# Nanobody changes against a TusA family sulfurtransferase

The target is a sulfurtransferase TusA family protein from a Deltaproteobacteria bacterium.

Target sequence: MNPPDETLDLTGVPCPQNAARTLMLLARMDSGEVLELIIDDGEPISLVPESIEDEGHEILSQEQLPDGRWRLRVQVD

Starting nanobody, numbered sequentially along the chain: QVQLVESGGGLVQAGGSLRLSCAASGFTSNTYIVYWYRQAPGKEREWVAAIDTGVGVIEYADSVKGRFTISRDNAKNTVYLQMNSLKPEDTAVYYCYVRRGGEYWGQGTQVTVSA

All structures and binding effects here are computed, not measured.

## Trial 1: Position 100

What happens with glutamine in place of the binder's Arg100, a CDR3 residue with no steady target contact?

The change is predicted to be tolerated. Glutamine makes no lasting contact either, so the charge probably matters little here. The starting design remains the parent sequence.

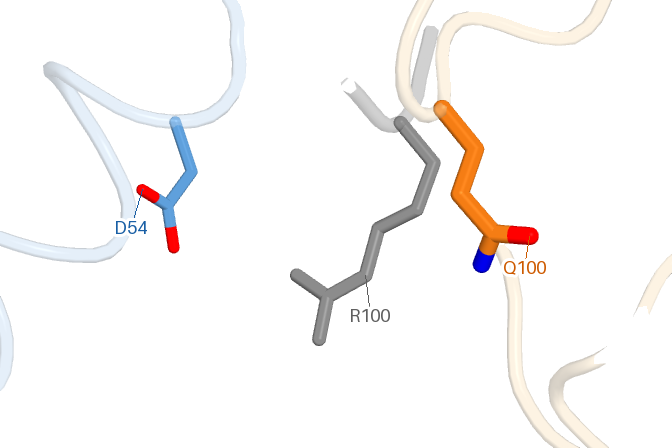
Glutamine in place of Arg100 near target Asp54, with the old side chain gray, the new one orange and the target blue. The close-ups each come from a single predicted structure, whose polar contacts are dashed; the text follows the consensus of the predictions, so the two can differ.

## Trial 2: Positions 33, 57 and 99

How does the binder fare with tyrosine in place of Ile33, asparagine in place of Val57 and threonine in place of Arg99? In CDR1, Ile33 rests against target Ala20, Leu23 and Met24. In CDR2, Val57 meets target Gln17, Ala20 and Met24. Arg99 lies against target Glu55, hydrogen-bonds to its backbone and forms a salt bridge with Asp77.

Predicted affinity is lower, and the parent sequence stays. No reliable pose emerges, and no single change can be blamed.

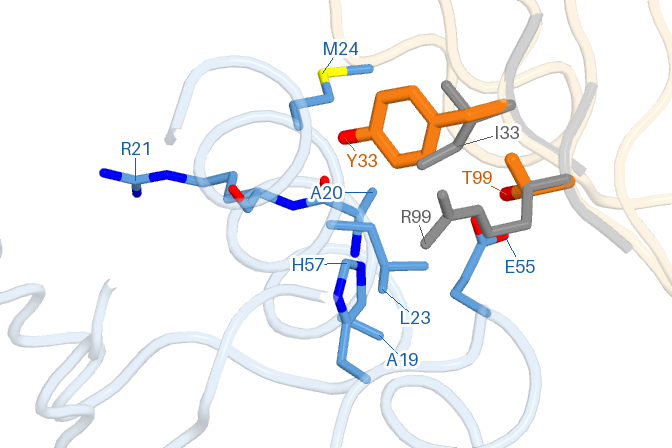
Threonine in place of Arg99 and tyrosine in place of Ile33, overlaid on the parent pose near target Leu23, Met24 and Glu55.

## Trial 3: Positions 35, 57 and 99

What about tryptophan in place of the binder's Tyr35, phenylalanine in place of Val57 and lysine in place of Arg99? Tyr35, in CDR1, touches target Ala27; the others hold the contacts just described.

The combination is predicted to be damaging and is dropped. Its placement is uncertain, but larger rings may crowd the target's helical face, and lysine may not reproduce arginine's hydrogen bonding.

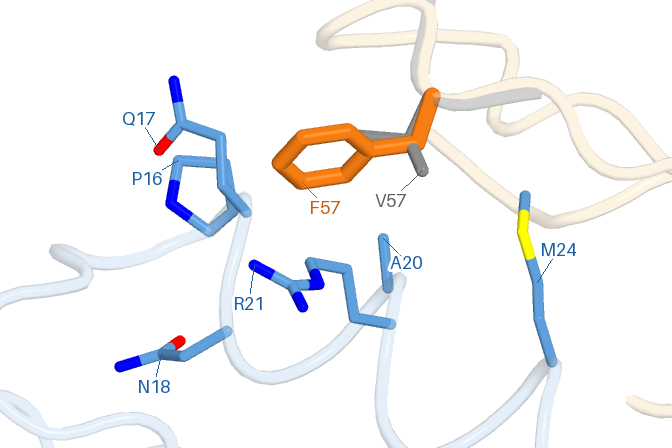
Phenylalanine in place of Val57, overlaid on the parent pose near target Gln17, Ala20 and Met24.

## Trial 4: Position 51

The binder's Ile51, in CDR2, only grazes target Met24. What does valine in place of Ile51 do?

Predicted affinity is essentially unchanged, as is the parent sequence. Valine brushes Met24 too, suggesting that the missing carbon contributes little.

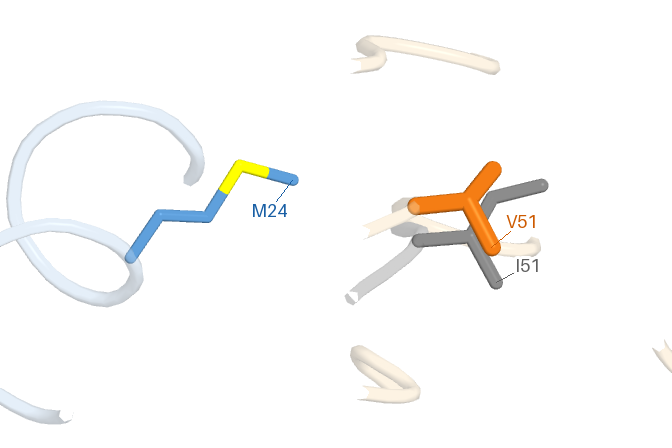
Valine in place of Ile51, beside target Met24.

## Trial 5: Position 103

The binder's Glu103, in CDR3, has no stable target partner. What follows from arginine in place of Glu103?

This is predicted to be advantageous and becomes the parent sequence. Arg103 forms a salt bridge with target Asp77. A positive charge likely suits this acidic patch better than a negative one.

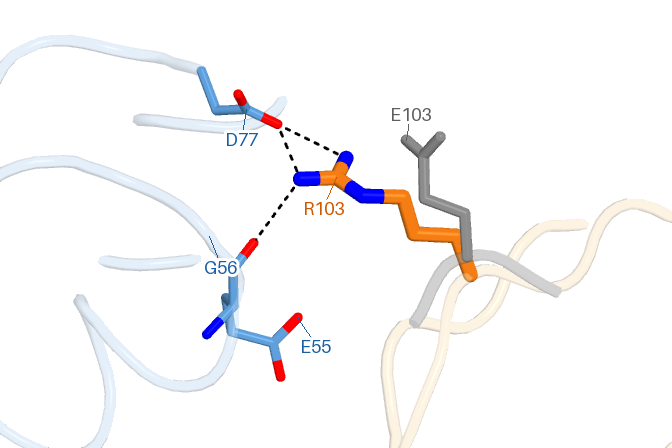
Arginine in place of Glu103, near target Glu55 and Asp77.

## Trial 6: Position 33

What is the effect of lysine in place of the binder's Ile33, which contacts target Ala20, Leu23 and Met24?

Predicted affinity is far lower, and isoleucine stays. The complex has no dependable pose, plausibly because burying a charge against three nonpolar side chains is costly.

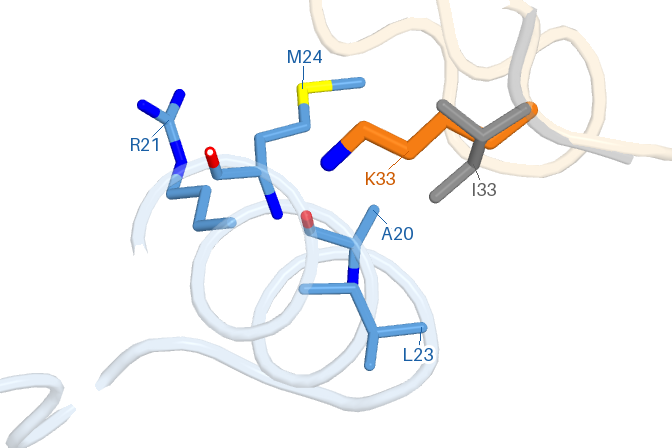
Lysine in place of Ile33, overlaid on the parent pose near target Ala20, Leu23 and Met24.

## Trial 7: Positions 33, 55 and 99

How do tyrosine in place of the binder's Ile33, isoleucine in place of Val55 and leucine in place of Arg99 combine? Ile33 covers the nonpolar patch, Val55 in CDR2 touches target Pro16, and Arg99 holds target Glu55.

The set is predicted to be severely damaging and is discarded. No pose is trustworthy. Leucine cannot make arginine's side-chain hydrogen bond, though any of the changes could contribute.

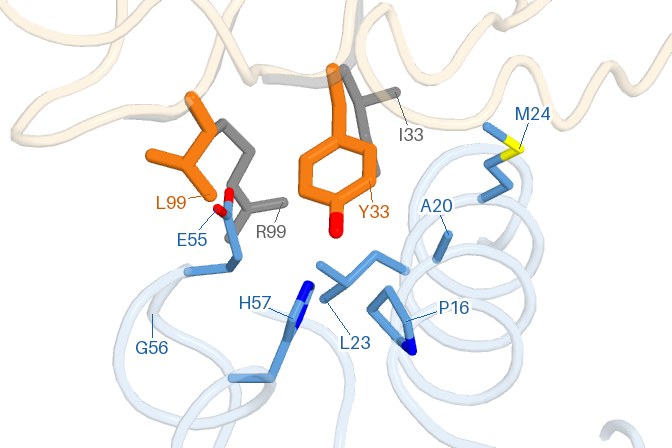
Tyrosine in place of Ile33 and leucine in place of Arg99, overlaid on the parent pose near target Leu23, Met24 and Glu55.

## Trial 8: Position 33

What does leucine in place of the binder's Ile33 do at target Ala20, Leu23 and Met24?

Predicted affinity is lower, so the parent sequence stands. The binder finds no convincing placement. Because these residues are isomers, branching shape seems to matter as well as hydrophobicity.

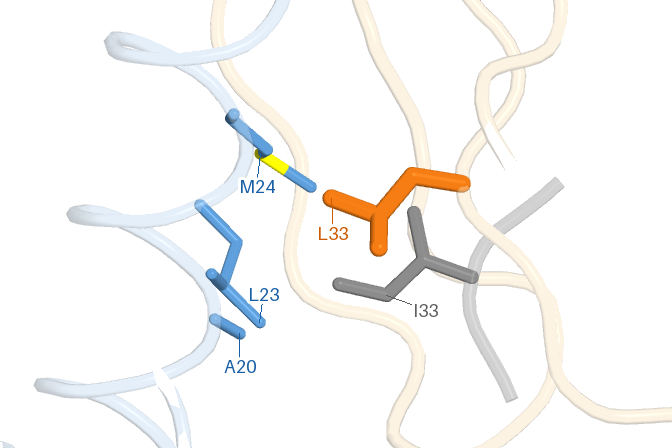
Leucine in place of Ile33, with target Ala20, Leu23 and Met24.

## Trial 9: Position 51

With Arg103 present, how does valine in place of the binder's Ile51, at the edge of target Met24, fare?

It is again predicted to be tolerated, and is not adopted. Valine still skims Met24. Binder Ile33 loses target Ala20 and binder Arg99 stops packing against target Glu55, apparently at little cost.

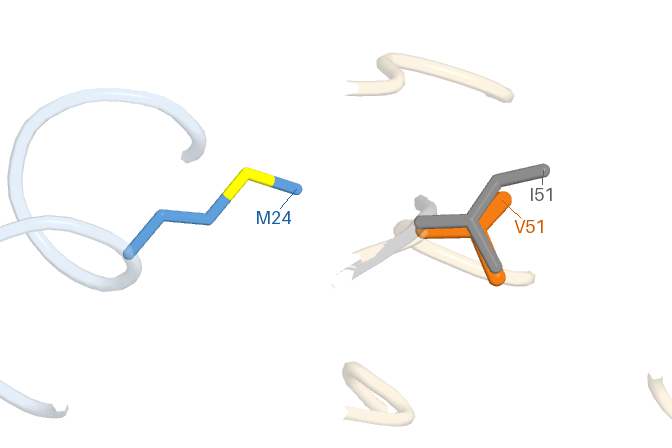
Valine in place of Ile51, next to target Met24.

## Trial 10: Position 57

The binder's Val57 lies against target Gln17, Ala20 and Met24. What comes of isoleucine in place of Val57?

Predicted affinity holds about level, and valine stays. Isoleucine keeps Gln17 and Met24 but not Ala20, so either branched side chain seems adequate.

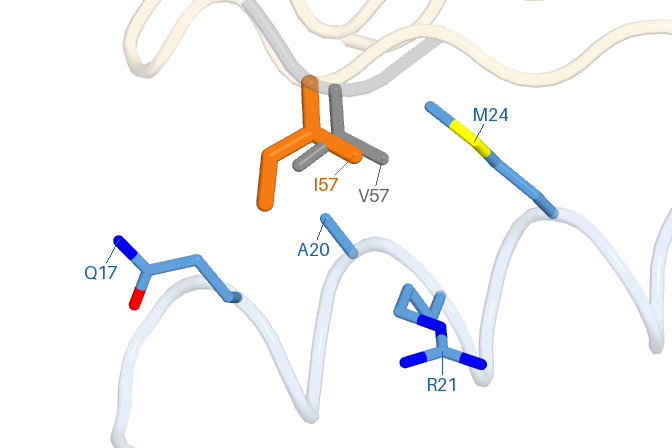
Isoleucine in place of Val57, with target Gln17, Ala20 and Met24.

## Trial 11: Positions 35, 58 and 100

What results from leucine in place of the binder's Tyr35, threonine in place of Ile58 and glutamate in place of Arg100? Tyr35 now touches target Met24 and Ala27; the other two have no steady contacts.

Predicted affinity is far higher, and all three enter the parent sequence. Leu35 nestles against target Ala27 and Arg28, Thr58 grazes Met24, and Glu100 has no steady partner. Binder Val55 gains target Ala20, while Ile33, Ala50 and Arg99 each shed some packing. The binder may sit better, but this trial cannot apportion credit.

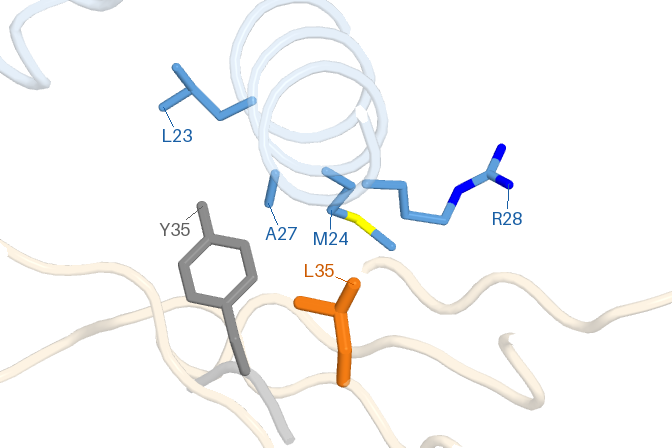
Leucine in place of Tyr35, with target Met24, Ala27 and Arg28.

## Trial 12: Position 35

The binder's Leu35 contacts target Ala27 and Arg28. What does tyrosine in place of Leu35 do alone?

It is predicted to be strongly damaging, and leucine stays. Tyrosine touches target Met24 and Ala27 and hydrogen-bonds to the Leu23 backbone. Binder Ala50 regains Met24, but Val55 loses Ala20. The ring probably fits poorly despite its hydrogen bond, which points to leucine as a major source of the preceding gain.

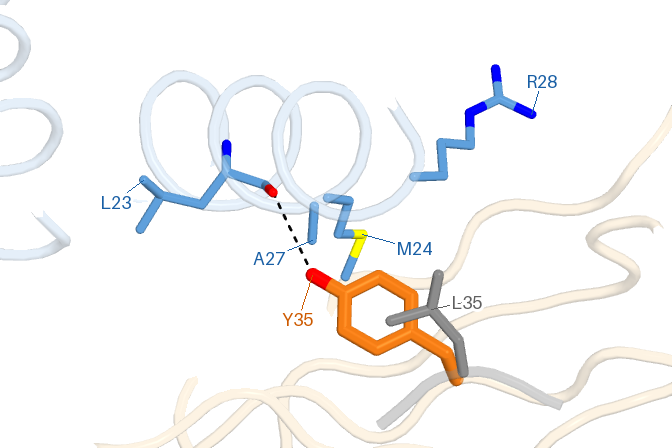
Tyrosine in place of Leu35, with target Leu23, Met24, Ala27 and Arg28.

## Trial 13: Positions 33, 52 and 99

What about valine in place of the binder's Ile33, threonine in place of Asp52 and serine in place of Arg99? Ile33 touches target Leu23 and Met24, and Asp52, in CDR2, touches Ala20. Arg99 bonds to the target's Glu55 backbone and pairs with the Glu55 and Asp77 charges.

Predicted affinity is lower, and the set is dropped. Val33 keeps both contacts and Thr52 adds target Met24, but Ser99 reaches only Ala27. Losing arginine's polar interactions is a likely, though not isolated, cause.

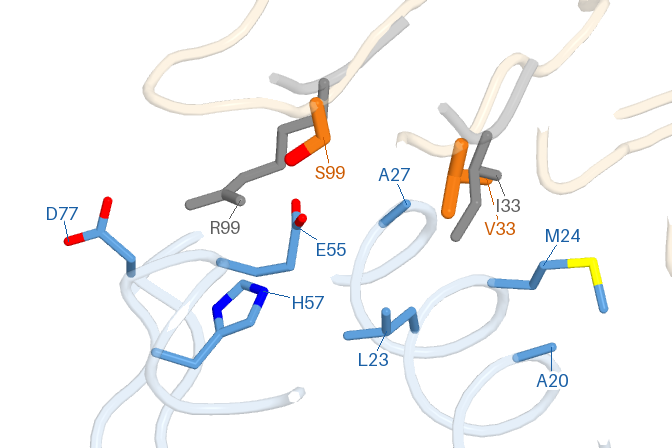
Valine in place of Ile33 and serine in place of Arg99, with target Leu23, Met24, Glu55 and Asp77.

## Trial 14: Position 34

The binder's Val34, in CDR1, makes no persistent target contact. What happens with alanine in place of Val34?

The change is predicted to be advantageous and joins the parent sequence. Alanine makes no contact either, although binder Ala50 now meets target Met24. The contacts do not clearly explain the gain; an internal adjustment is possible.

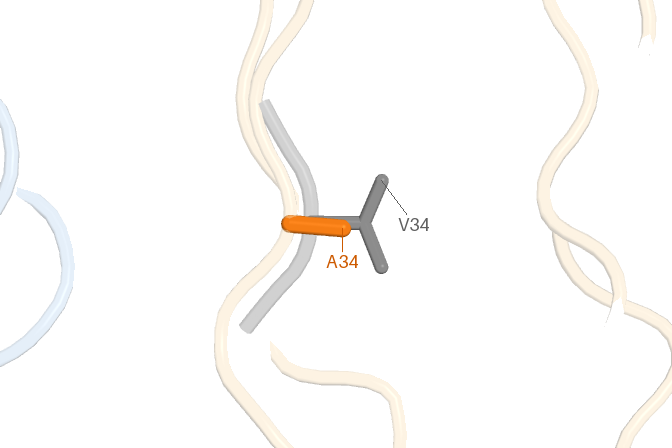
Alanine in place of Val34, with no target residue close enough to draw.

## Trial 15: Positions 52, 58 and 99

How does the binder respond to phenylalanine in place of Asp52, isoleucine in place of Thr58 and tyrosine in place of Arg99? Asp52 touches target Ala20, Thr58 brushes Met24, and Arg99 engages Glu55 and Asp77.

Predicted affinity is much lower, and none is kept. Phe52 spreads across target Ala20, Leu23 and Met24, while Ile58 still grazes Met24. Tyr99 keeps the backbone bond and touches target Ala27 and His57, but forms no salt bridge. Binder Leu35, Ala50 and Val55 lose contacts, so the rings may displace their neighbors.

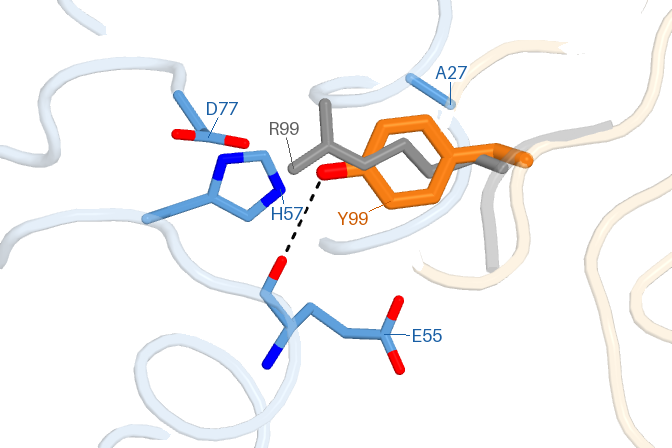
Tyrosine in place of Arg99, with target Ala27, Glu55, His57 and Asp77.

## Trial 16: Position 35

With Ala34 next door, what does tyrosine in place of the binder's Leu35 do at target Ala27 and Arg28?

Again it is predicted to be severely damaging, and leucine stays. This time no reliable pose forms. The smaller neighbor apparently does not make room for the ring.

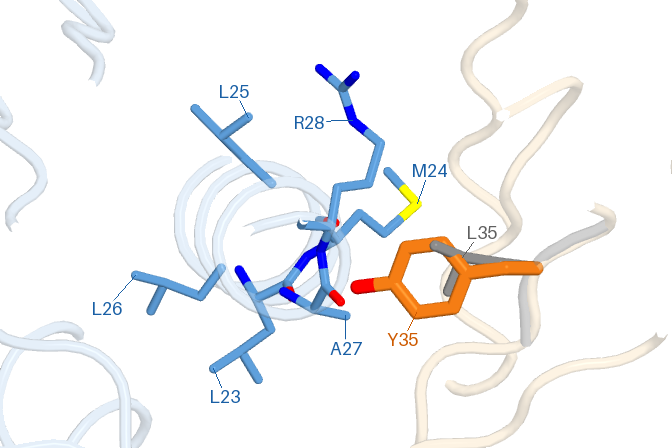
Tyrosine in place of Leu35, overlaid on the parent pose near target Met24, Ala27 and Arg28.

## Trial 17: Position 100

The binder's Glu100 only brushes target Glu55. What follows from serine in place of Glu100?

This is predicted to be tolerated, leaving the parent sequence as it is. Serine's contact is equally marginal, so the negative charge appears dispensable.

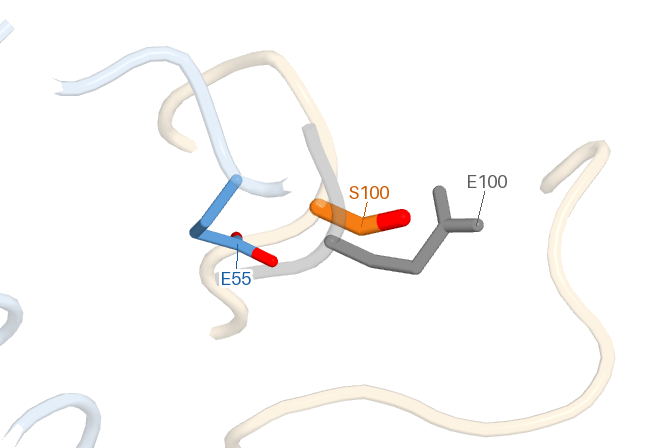
Serine in place of Glu100, near target Glu55.

## Trial 18: Positions 35, 100 and 103

What comes of tyrosine in place of the binder's Leu35, glutamine in place of Glu100 and glutamate in place of Arg103? Leu35 meets target Ala27 and Arg28, Glu100 skims Glu55, and Arg103 hydrogen-bonds to the Asp77 backbone.

Predicted affinity is far lower, and the set is discarded. Tyr35 touches target Met24, Ala27 and Arg28, but Gln100 and Glu103 have no steady partners. Binder Arg99 loses its backbone bond, and Val55 loses target Ala20. The earlier single changes suggest that both Tyr35 and Glu103 contribute.

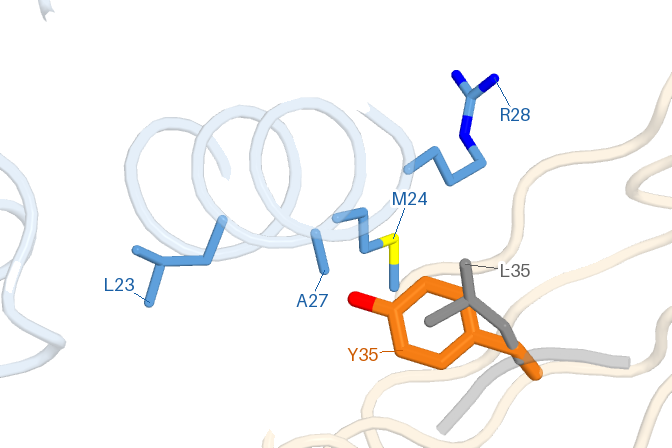
Tyrosine in place of Leu35, among target Leu23, Met24, Ala27 and Arg28.

## Trial 19: Positions 33, 51 and 57

What about tyrosine in place of the binder's Ile33, lysine in place of Ile51 and threonine in place of Val57? All three touch target Met24, Ile51 only faintly; Ile33 also meets Leu23, and Val57 meets Gln17 and Ala20.

The combination is predicted to be highly damaging and is not kept. Tyr33 adds target Ala27, Lys51 grazes Met24, and Thr57 retains only Met24. Binder Tyr37 gains a hydrogen bond to the target's Arg28 backbone, but Asp52 and Val55 lose packing and Arg99 loses its backbone bond. The binder seems to shift, for reasons these combined changes cannot separate.

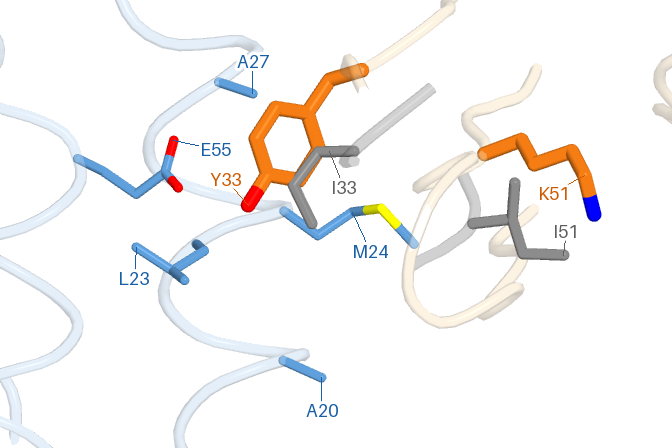
Tyrosine in place of Ile33 and lysine in place of Ile51, near target Leu23, Met24 and Ala27.

## What the target wants from a binder

The best design comes from trial 14 and carries Ala34, Leu35, Thr58, Glu100 and Arg103. Its interface is confidently modelled, and its predicted affinity is far higher than the starting design's.

Final sequence: QVQLVESGGGLVQAGGSLRLSCAASGFTSNTYIALWYRQAPGKEREWVAAIDTGVGVTEYADSVKGRFTISRDNAKNTVYLQMNSLKPEDTAVYYCYVREGGRYWGQGTQVTVSA

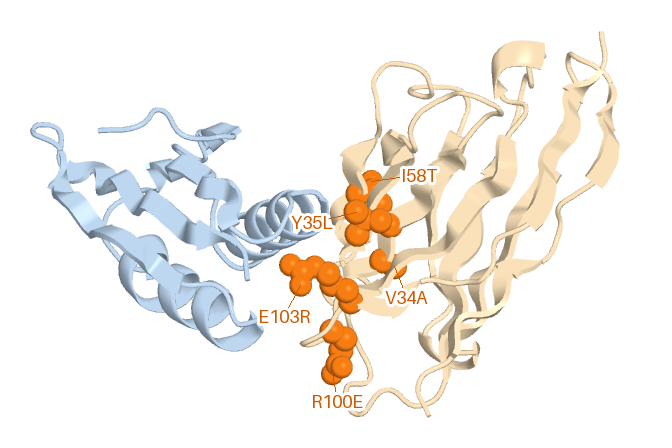
The final complex, with the target pale blue, the binder pale orange and the changed side chains as orange spheres.

The predictions favor compact, branched, nonpolar side chains against the target's helical face: binder Ile33 on Leu23 and Met24, Leu35 on Ala27 and Arg28, Val55 on Pro16 and Ala20, and valine or isoleucine at 57 on Gln17 and Met24. Binder Trp47, Ala50, Asp52 and Tyr97 add packing, and Glu59 pairs with target Arg21, though none is tested alone.

At the acidic patch around target Glu55 and Asp77, they favor arginine at binder position 103 and probably at 99, which is only ever replaced alongside other changes. Alanine is preferred to valine at 34, while 51 and 100 accept some variation.

The predictions argue against tyrosine at binder position 35, lysine or leucine at 33, and glutamate at 103. Every combination that adds an aromatic ring at 33, 52, 57 or 99 also has lower predicted affinity, so a close fit appears more valuable than extra bulk.